A nanobody on Arp2/3 complex subunit 5: questions and answers at the interface

The target is actin-related protein 2/3 complex subunit 5 from Saccharomycetales, possibly one domain of it. It belongs to the complex that starts branched actin filaments.

Target sequence: MEDWRRIDIDAYDPDRGLTEEDLRPAAAPVTSQEVSTKAQQVRTLSGRGSFGDSLAYALTDPPYGADEGSKALYLSSVLEALQGVKQSEIPEVVKSLDRDQQDALIKVIYRGMETKDGQKQGGLLLSWFDKTIEVTGNGPIVRYMSDKRVL

The binder is a nanobody, a single antibody domain that usually reaches its target through three loops, CDR1, CDR2 and CDR3. Residues are numbered sequentially along each chain.

Starting design: QVQLVESGGGLVQPGGSLRLSCAASGFFLFAYSLGWFRQDPGKEREFVAALRPSGGGTAYADSVKGRFTISRDNAKNTLYLQMNNPKPEDTAVYYCARLPSSIEYTDSEEPEYWGQGTQVTVSS

Predicted complex (target, then binder):
Amino acid sequence: MEDWRRIDIDAYDPDRGLTEEDLRPAAAPVTSQEVSTKAQQVRTLSGRGSFGDSLAYALTDPPYGADEGSKALYLSSVLEALQGVKQSEIPEVVKSLDRDQQDALIKVIYRGMETKDGQKQGGLLLSWFDKTIEVTGNGPIVRYMSDKRVL
Amino acid sequence: QVQLVESGGGLVQPGGSLRLSCAASGFFLFAYSLGWFRQDPGKEREFVAALRPSGGGTAYADSVKGRFTISRDNAKNTLYLQMNNPKPEDTAVYYCARLPSSIEYTDSEEPEYWGQGTQVTVSS
């Protein structure tokens, strides 16, 4: 009997443990059109006022293998979604995200602080960072430092 | 708030077909991973099929591959299970569920949101 926790939904092979020889696994390629479609869906959800769903979608399967222009388009869509969440609701939204989504959120925040567009919203990003860590603790930061996938 | 409501169950002849529906409310279904499970009385729930967020892939239990198809209609916010060529061993209560984004890493995380279930009976 197959264990339901080992479902064959797979862009990632779960029996491949990380070793020191896997220090730099390549991200799966992602086309510019795939990223544009994802960013548009994020914006569609945000435009309907469903920012929690928008972030859940955006932070599932982030486009790590995309070109830099596509990553910038993706990041822009996520920053817009972050802006839509009321400050008092940020902890609830973070709690609604699972661990992989919370790890992706931390990457978006750090990446946003590096860009000119994100720096225009530095206060927003710092608020999200603080409230995220308040919910998650430091786990996502520790994993970010060792994770080779970059946005 | 978050709700999943299954429908479309009933009696079906072997070799026929049946389509189950799962209407979602309180969230946009295409943003999440979703699945169908089934359960016989007194047994554990068994995975049937799963679907990743819009643009992602699908997965099936070996026992249903080639016979069942999972799909969704984003406009209706509804998940489907098309059951072709059902067999008596497919008789069960079928549940839809919202899944974590990474199923491979969910040993301690079970789906939080389940429907109430719909009975499918395949006559022998």

The site on the target combines helix and loop. Gln41, Leu45, Gly52, Asp53, Ala56, Tyr57, Asp100 and Gln101 lie in helices, while Thr60, Asp61 and Asp98 lie in loops. Four of these are aspartates, so the surface is rich in negative charge, with Leu45, Ala56 and Tyr57 offering greasier patches.

In the starting model, the binder's CDR1 lies over the target's Asp53. Phe28 packs against Leu45, Arg48, Ser50 and Asp53, and its backbone hydrogen-bonds to Asp53. Phe30 covers Gln41 and Leu45, Ala31 fits against Asp53 and Tyr57, and Tyr32 hydrogen-bonds to Asp53 while packing on it and Ala56. In CDR2, Arg52 forms a salt bridge with Asp61 and Pro53 rests on Tyr57 and Thr60. In CDR3, Ser101 and Ser102 hydrogen-bond to Asp98 and Asp100 respectively. Framework residues Phe37 and Phe47 reach the target's Trp4.

All structures and binding effects here are computed: sensible estimates from a prediction model, not laboratory measurements.

Each design below changes the parent, meaning the best design so far. The first parent is the starting design.

1. Q: Ala31, in CDR1, becomes methionine: Ala31Met. What does a longer, flexible side chain do here?
A: It brings a large predicted loss, and the parent stays. In the parent, Ala31 packs against the target's Asp53 and Tyr57. With Met31 the model no longer settles on a reliable placement, so no new contacts can be read. A likely reason is size: methionine needs more room than alanine occupies between the binder and these two residues.

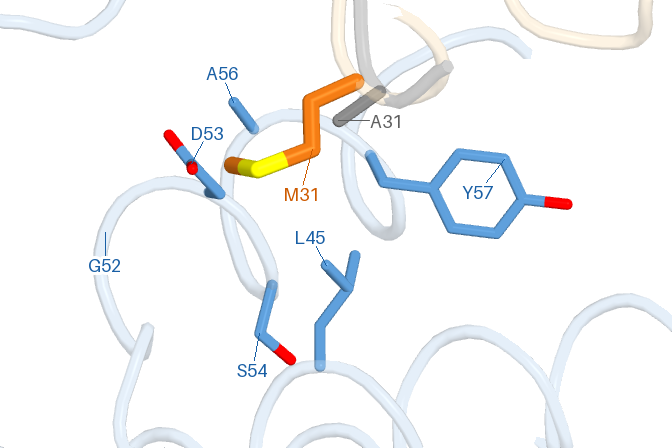
Close-up of Ala31Met laid onto the earlier design's pose, with the old side chain gray, the new one orange and target residues including Asp53, Ala56 and Tyr57 blue. Dashes in these pictures mark polar contacts in a single prediction; the text counts only contacts that most of the models share.

2. Q: Asp107, in CDR3, becomes leucine: Asp107Leu. Does trading a charge for a greasy side chain matter at this position?
A: The design ranks far lower than the parent, which is kept. Yet the contacts hardly change: Asp107 only grazes the target's Arg5, and so does Leu107. Losing a negative charge near a positive arginine could be unfavorable, but contacts this light don't explain so large a drop.

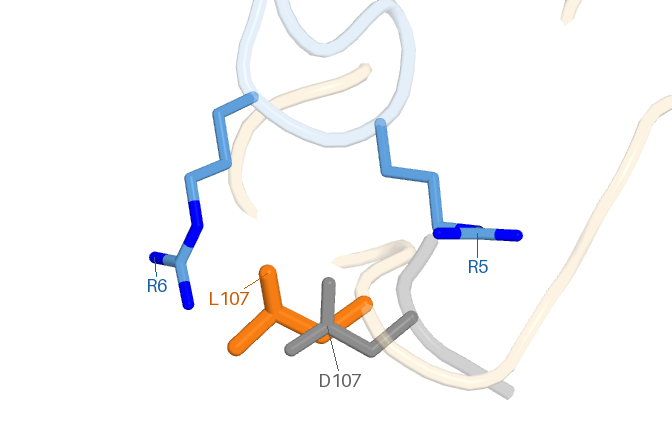
Close-up of Asp107Leu, with the target's Arg5 and Arg6 drawn.

3. Q: Two substitutions arrive together, Phe28Glu in CDR1 + Ser101Arg in CDR3. How does the pair fare?
A: Affinity is expected to fall sharply, and the parent is unchanged. Phe28 had packed on Leu45, Arg48, Ser50 and Asp53, while Ser101 had packed on Thr60 and Gln101 and hydrogen-bonded to Asp98. The model finds no dependable arrangement for the new pair. Glu28 would put a negative charge near the target's Asp53, a plausible source of repulsion, but the pair cannot show which substitution does the harm.

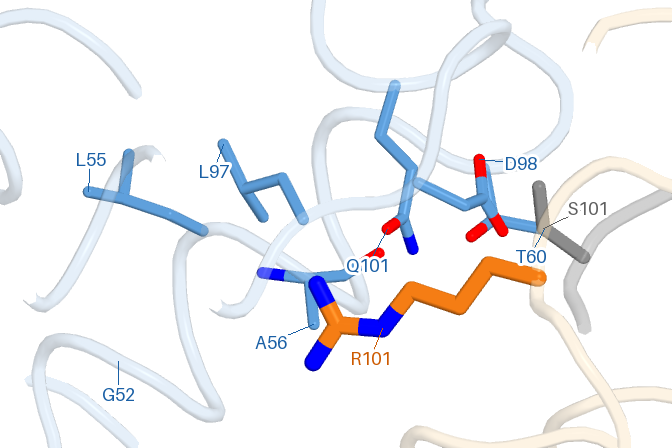
Close-up of Ser101Arg laid onto the earlier design's pose, with target residues including Thr60, Asp98 and Gln101 drawn.

4. Q: Asp107 changes again, this time to a small polar residue: Asp107Ser. What happens?
A: Predicted binding is essentially unchanged, so the parent stays. Ser107 grazes the target's Arg5 just as Asp107 does. Since serine also lacks the negative charge, losing that charge is probably not what hurts Asp107Leu; leucine's greasy character or greater bulk is a likelier cause.

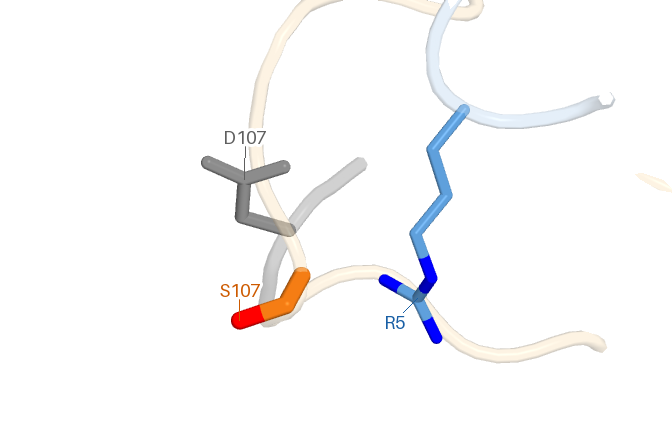
Close-up of Asp107Ser, with the target's Arg5 drawn.

5. Q: Ser54, in CDR2, becomes arginine: Ser54Arg. Can a long positive side chain work on this acidic surface?
A: Not here, according to the model: it is a much poorer predicted binder, and the parent carries on. Ser54 makes only a light contact with the target's Tyr57, and the arginine version has no trustworthy placement. Its positive charge might have suited nearby Asp61, so bulk is the more likely problem.

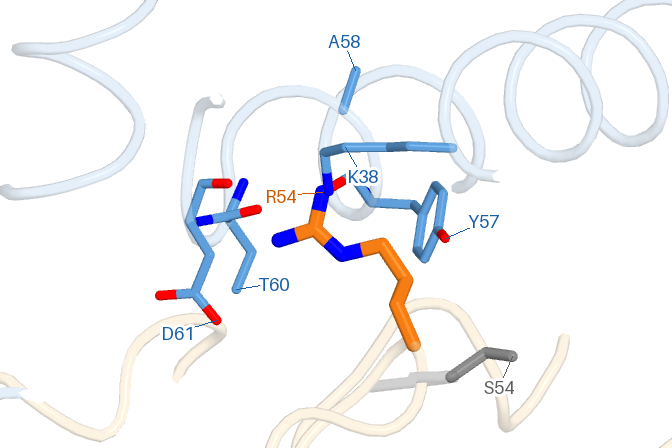
Close-up of Ser54Arg laid onto the earlier design's pose, with target residues including Tyr57, Thr60 and Asp61 drawn.

6. Q: Next door in CDR2, Pro53 is trimmed to alanine: Pro53Ala. Is the ring needed?
A: The prediction is a large loss, and the parent is retained. Pro53 lies against the target's Tyr57 and Thr60, whereas the model cannot place the alanine version with confidence. Alanine is smaller and less rigid than proline, so it probably offers less surface to Tyr57 and holds the loop less firmly.

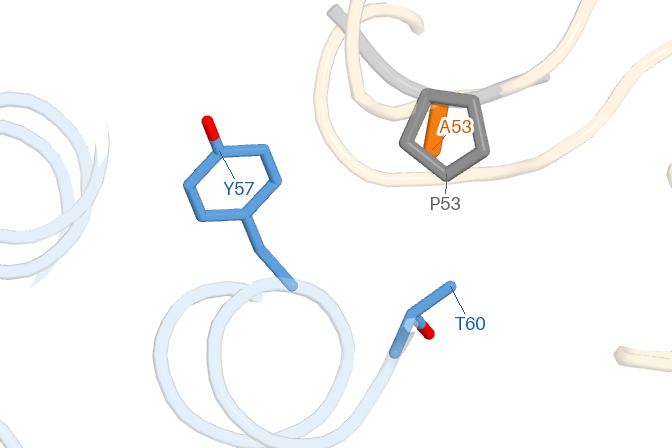
Close-up of Pro53Ala laid onto the earlier design's pose, with the target's Tyr57 and Thr60 drawn.

7. Q: Leu51, also in CDR2, becomes phenylalanine: Leu51Phe. Does a residue without a steady target contact matter?
A: It appears to, because the modelled interaction becomes far weaker and the parent remains in place. No direct contact is lost, since Leu51 had none to lose, yet the binder's placement becomes uncertain. The larger aromatic ring may disturb the loop from within, though the contacts cannot confirm this.

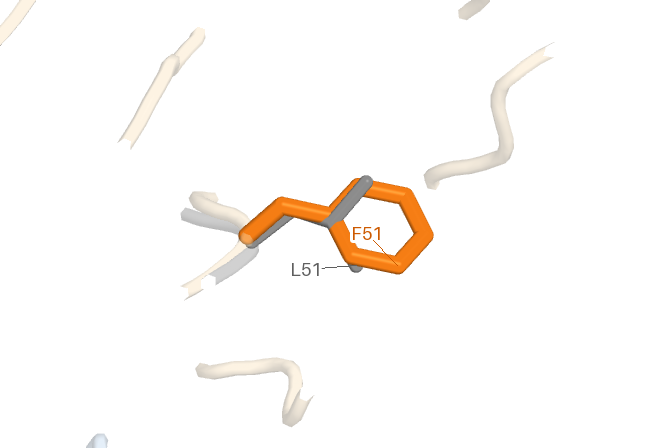
Close-up of Leu51Phe laid onto the earlier design's pose, with no target residue close enough to be drawn.

8. Q: Phe27Lys in CDR1 + Ser54Ile in CDR2 are made together. What does this pair do?
A: It ranks far below the parent, which is not replaced. Phe27 had brushed the target's Asp53 and Ser54 had brushed Tyr57; neither replacement gets a confident position. Lysine could in principle attract Asp53, so its charge offers no obvious explanation. Bulk at position 54 is a suspect, as with Ser54Arg, but the two effects cannot be separated.

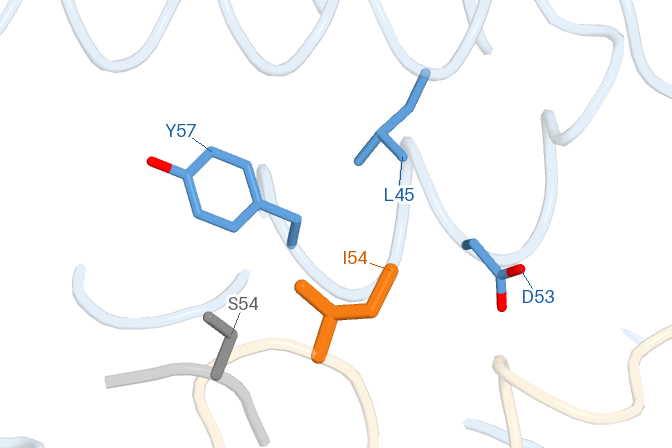
Close-up of Ser54Ile, with the target's Leu45, Asp53 and Tyr57 drawn.

9. Q: Tyr32, in CDR1, becomes histidine: Tyr32His. Can a smaller polar ring stand in for tyrosine?
A: Only in part: there is a plain predicted loss, and the parent is kept. His32 retains the hydrogen bond to the target's Asp53 but no longer packs on Asp53 or Ala56. The modelled pose also shifts, and framework residues Phe37 and Phe47 lose their packing on Trp4, Phe47 also leaving Ile7. The smaller ring probably covers less of the surface.

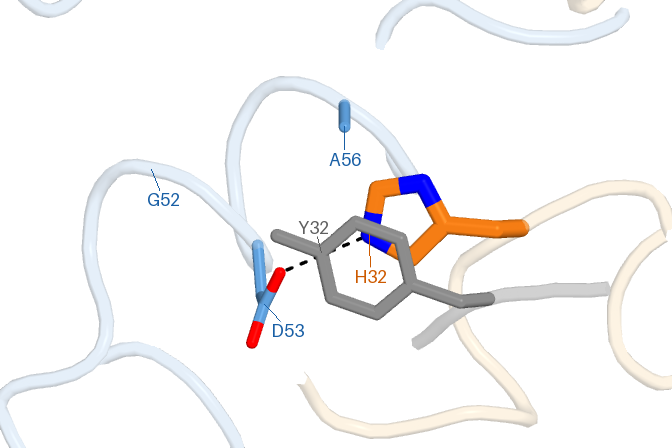
Close-up of Tyr32His, with the target's Gly52, Asp53 and Ala56 drawn.

10. Q: Phe28Ser in CDR1 + Ser54Gly in CDR2 are combined. What follows when both side chains shrink?
A: This is a better predicted binder, and it becomes the new parent. Ser28 keeps the backbone hydrogen bond to the target's Asp53 and still packs on it, but gives up Leu45, Arg48 and Ser50. Gly54 still grazes Tyr57, while Phe30 gains packing on Tyr57 and loses Leu45. Fewer contacts with a better ranking is not something the contacts explain. A small polar residue may sit more easily beside Asp53, but the pair leaves the credit shared.

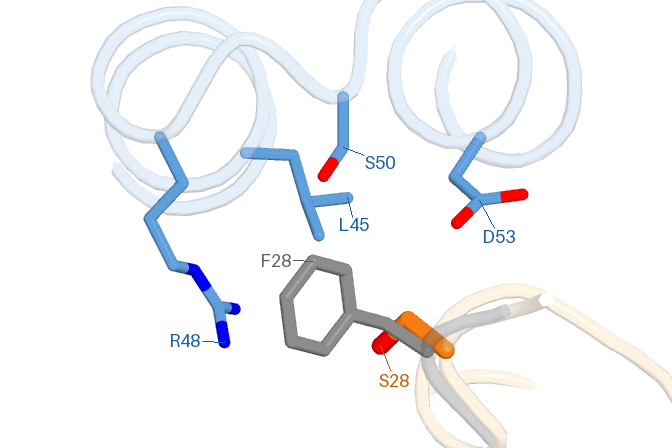
Close-up of Phe28Ser, with the target's Leu45, Arg48, Ser50 and Asp53 drawn.

11. Q: On this new parent, Tyr32Pro in CDR1 is joined by Tyr105Phe in CDR3. What is the result?
A: A large loss is predicted, so the parent with Ser28 and Gly54 stands. Tyr32 had hydrogen-bonded to the target's Asp53 and packed on Asp53 and Ala56; Tyr105 had merely skimmed Arg5. No dependable pose emerges for the double change. Proline has neither an aromatic ring nor a side-chain hydrogen-bonding group, which makes it a likely culprit, though Tyr105Phe is not tested alone.

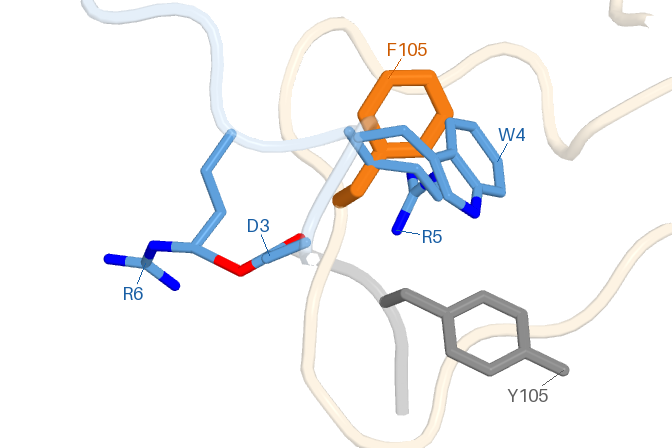
Close-up of Tyr105Phe laid onto the earlier design's pose, with the target's Asp3, Trp4, Arg5 and Arg6 drawn.

12. Q: Neighbors in CDR3 change together: Pro100Asn + Ser101Arg. How does the loop respond?
A: Badly, in the model: affinity is expected to drop steeply, and the parent is unchanged. Pro100 only skims the target's Trp4 and Asp98, but Ser101 packs on Thr60 and Gln101 and hydrogen-bonds to Asp98. The altered loop has no confident placement. Arginine's bulk where a small serine fits is one possible reason, with Pro100Asn also in play.

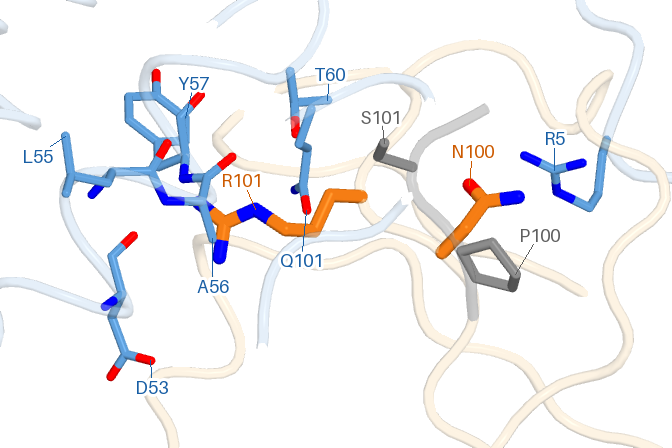
Close-up of Pro100Asn + Ser101Arg laid onto the earlier design's pose, with target residues including Tyr57, Thr60 and Gln101 drawn.

13. Q: Leu99Ile + Ser101Lys alter CDR3 in another way. Does lysine at 101 behave differently from arginine?
A: No sign of it, as the pair ranks far lower and the parent continues. Leu99 had packed on the target's Trp4, and Ser101 had held Thr60, Gln101 and Asp98; the model is unsure where either new residue belongs. Isoleucine is close to leucine in size and greasiness, so the long lysine is the likelier problem, but this remains unproven.

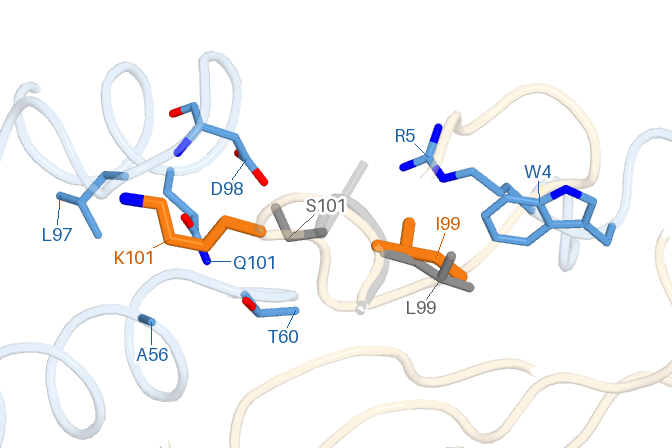
Close-up of Leu99Ile + Ser101Lys laid onto the earlier design's pose, with target residues including Trp4, Asp98 and Gln101 drawn.

14. Q: Tyr32His returns, now beside Ser28 and Gly54. Does the new setting change its effect?
A: It is again a poorer predicted binder by a plain margin, and the parent stays. His32 keeps the hydrogen bond to the target's Asp53 but loses the packing on Asp53 and Ala56. The same inference fits both settings: the hydrogen bond alone does not replace tyrosine's broader aromatic surface.

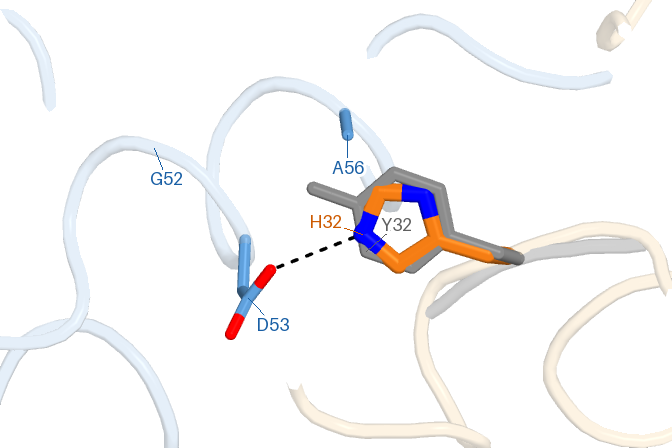
Close-up of Tyr32His in the newer parent, with the target's Gly52, Asp53 and Ala56 drawn.

15. Q: Ile103, in CDR3, becomes arginine: Ile103Arg. What does a long positive side chain do at this point?
A: The substitution is predicted to enhance affinity, and the design becomes the parent. Ile103 had barely met the target's Arg5; Arg103 instead forms a salt bridge with Asp61, as the modelled pose shifts. Opposite charges offer a natural explanation, since a greasy side chain making little contact gives way to one that pairs with an acid.

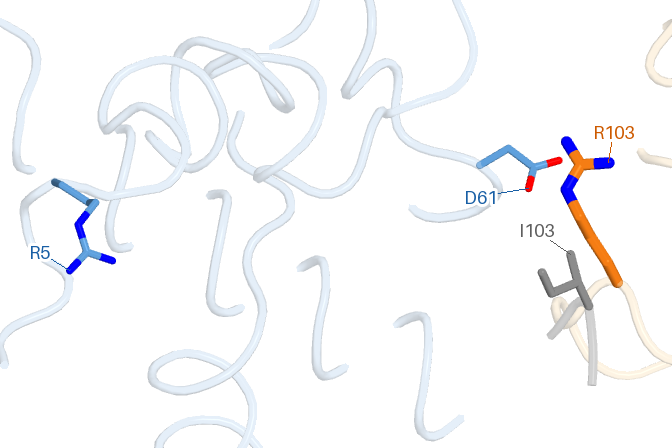
Close-up of Ile103Arg, with the target's Arg5 and Asp61 drawn.

16. Q: Pro100Asn is now made alone, in the parent carrying Arg103. What does it do without a partner?
A: It gives a plain predicted loss, leaving the parent in place. Asn100 still only grazes the target's Asp98, but its neighbors rearrange. Ser101 loses its packing on Thr60 and its hydrogen bonds to Asp98; Ser102 picks up hydrogen bonds to Asp98, and Ser28 gains one to Asp53. Asparagine is less rigid than proline, so the loop may no longer be held in its favored shape.

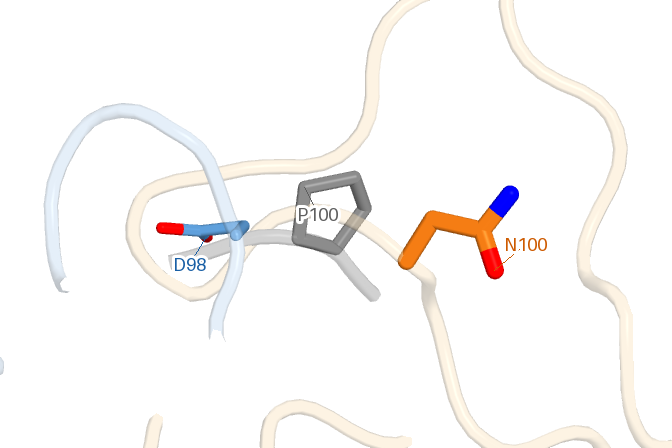
Close-up of Pro100Asn, with the target's Asp98 drawn.

The best design overall is therefore the parent from question 15, carrying Phe28Ser, Ser54Gly and Ile103Arg. It ranks far higher than the starting design, and its modelled interface is confident.

Final design: QVQLVESGGGLVQPGGSLRLSCAASGFSLFAYSLGWFRQDPGKEREFVAALRPGGGGTAYADSVKGRFTISRDNAKNTLYLQMNNPKPEDTAVYYCARLPSSREYTDSEEPEYWGQGTQVTVSS

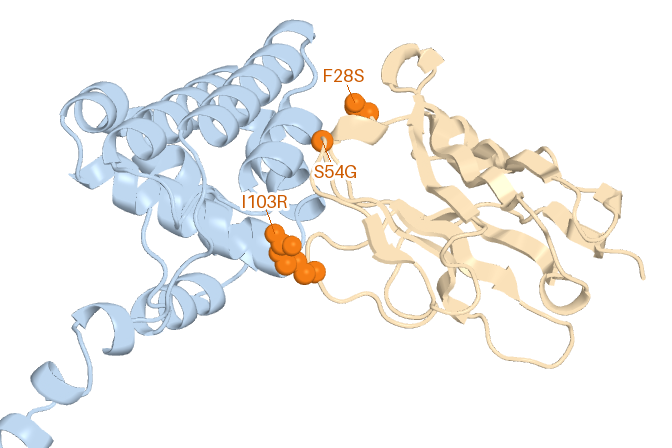
The whole final complex, with the target pale blue, the binder pale orange and the side chains that differ from the start shown as orange spheres.

What does this target want from a binder? The predictions favor a CDR1 that sits closely over Asp53. Position 32 calls for tyrosine, which joins a hydrogen bond to aromatic packing; histidine keeps only the first and ranks lower twice. Position 31 favors small alanine over methionine. At position 28, serine appears in the better design and glutamate in a failed one, but both came with partners, so a preference for small and uncharged is tentative. Phe30, packing on Gln41 and Tyr57, is never varied.

In CDR2, proline at 53 is favored over alanine against Tyr57 and Thr60. Position 54 seems to want something small: arginine fails alone, isoleucine fails in a pair, and glycine is accepted in a successful pair. Leucine at 51 is best left alone, even without a target contact. Arg52, never varied, pairs with Asp61.

In CDR3, arginine at 103 adds a second partner for Asp61, the clearest case of positive charge helping. That doesn't make positive charge welcome everywhere: arginine and lysine at 101 appear only in failed pairs, so keeping the small serine near Asp98 is the cautious choice. Proline at 100 is favored over asparagine, and position 107 tolerates aspartate or serine but not leucine.

In short, the predictions favor placing positive charge where it can reach an acid, keeping tight positions small, and preserving the residues that shape the loops.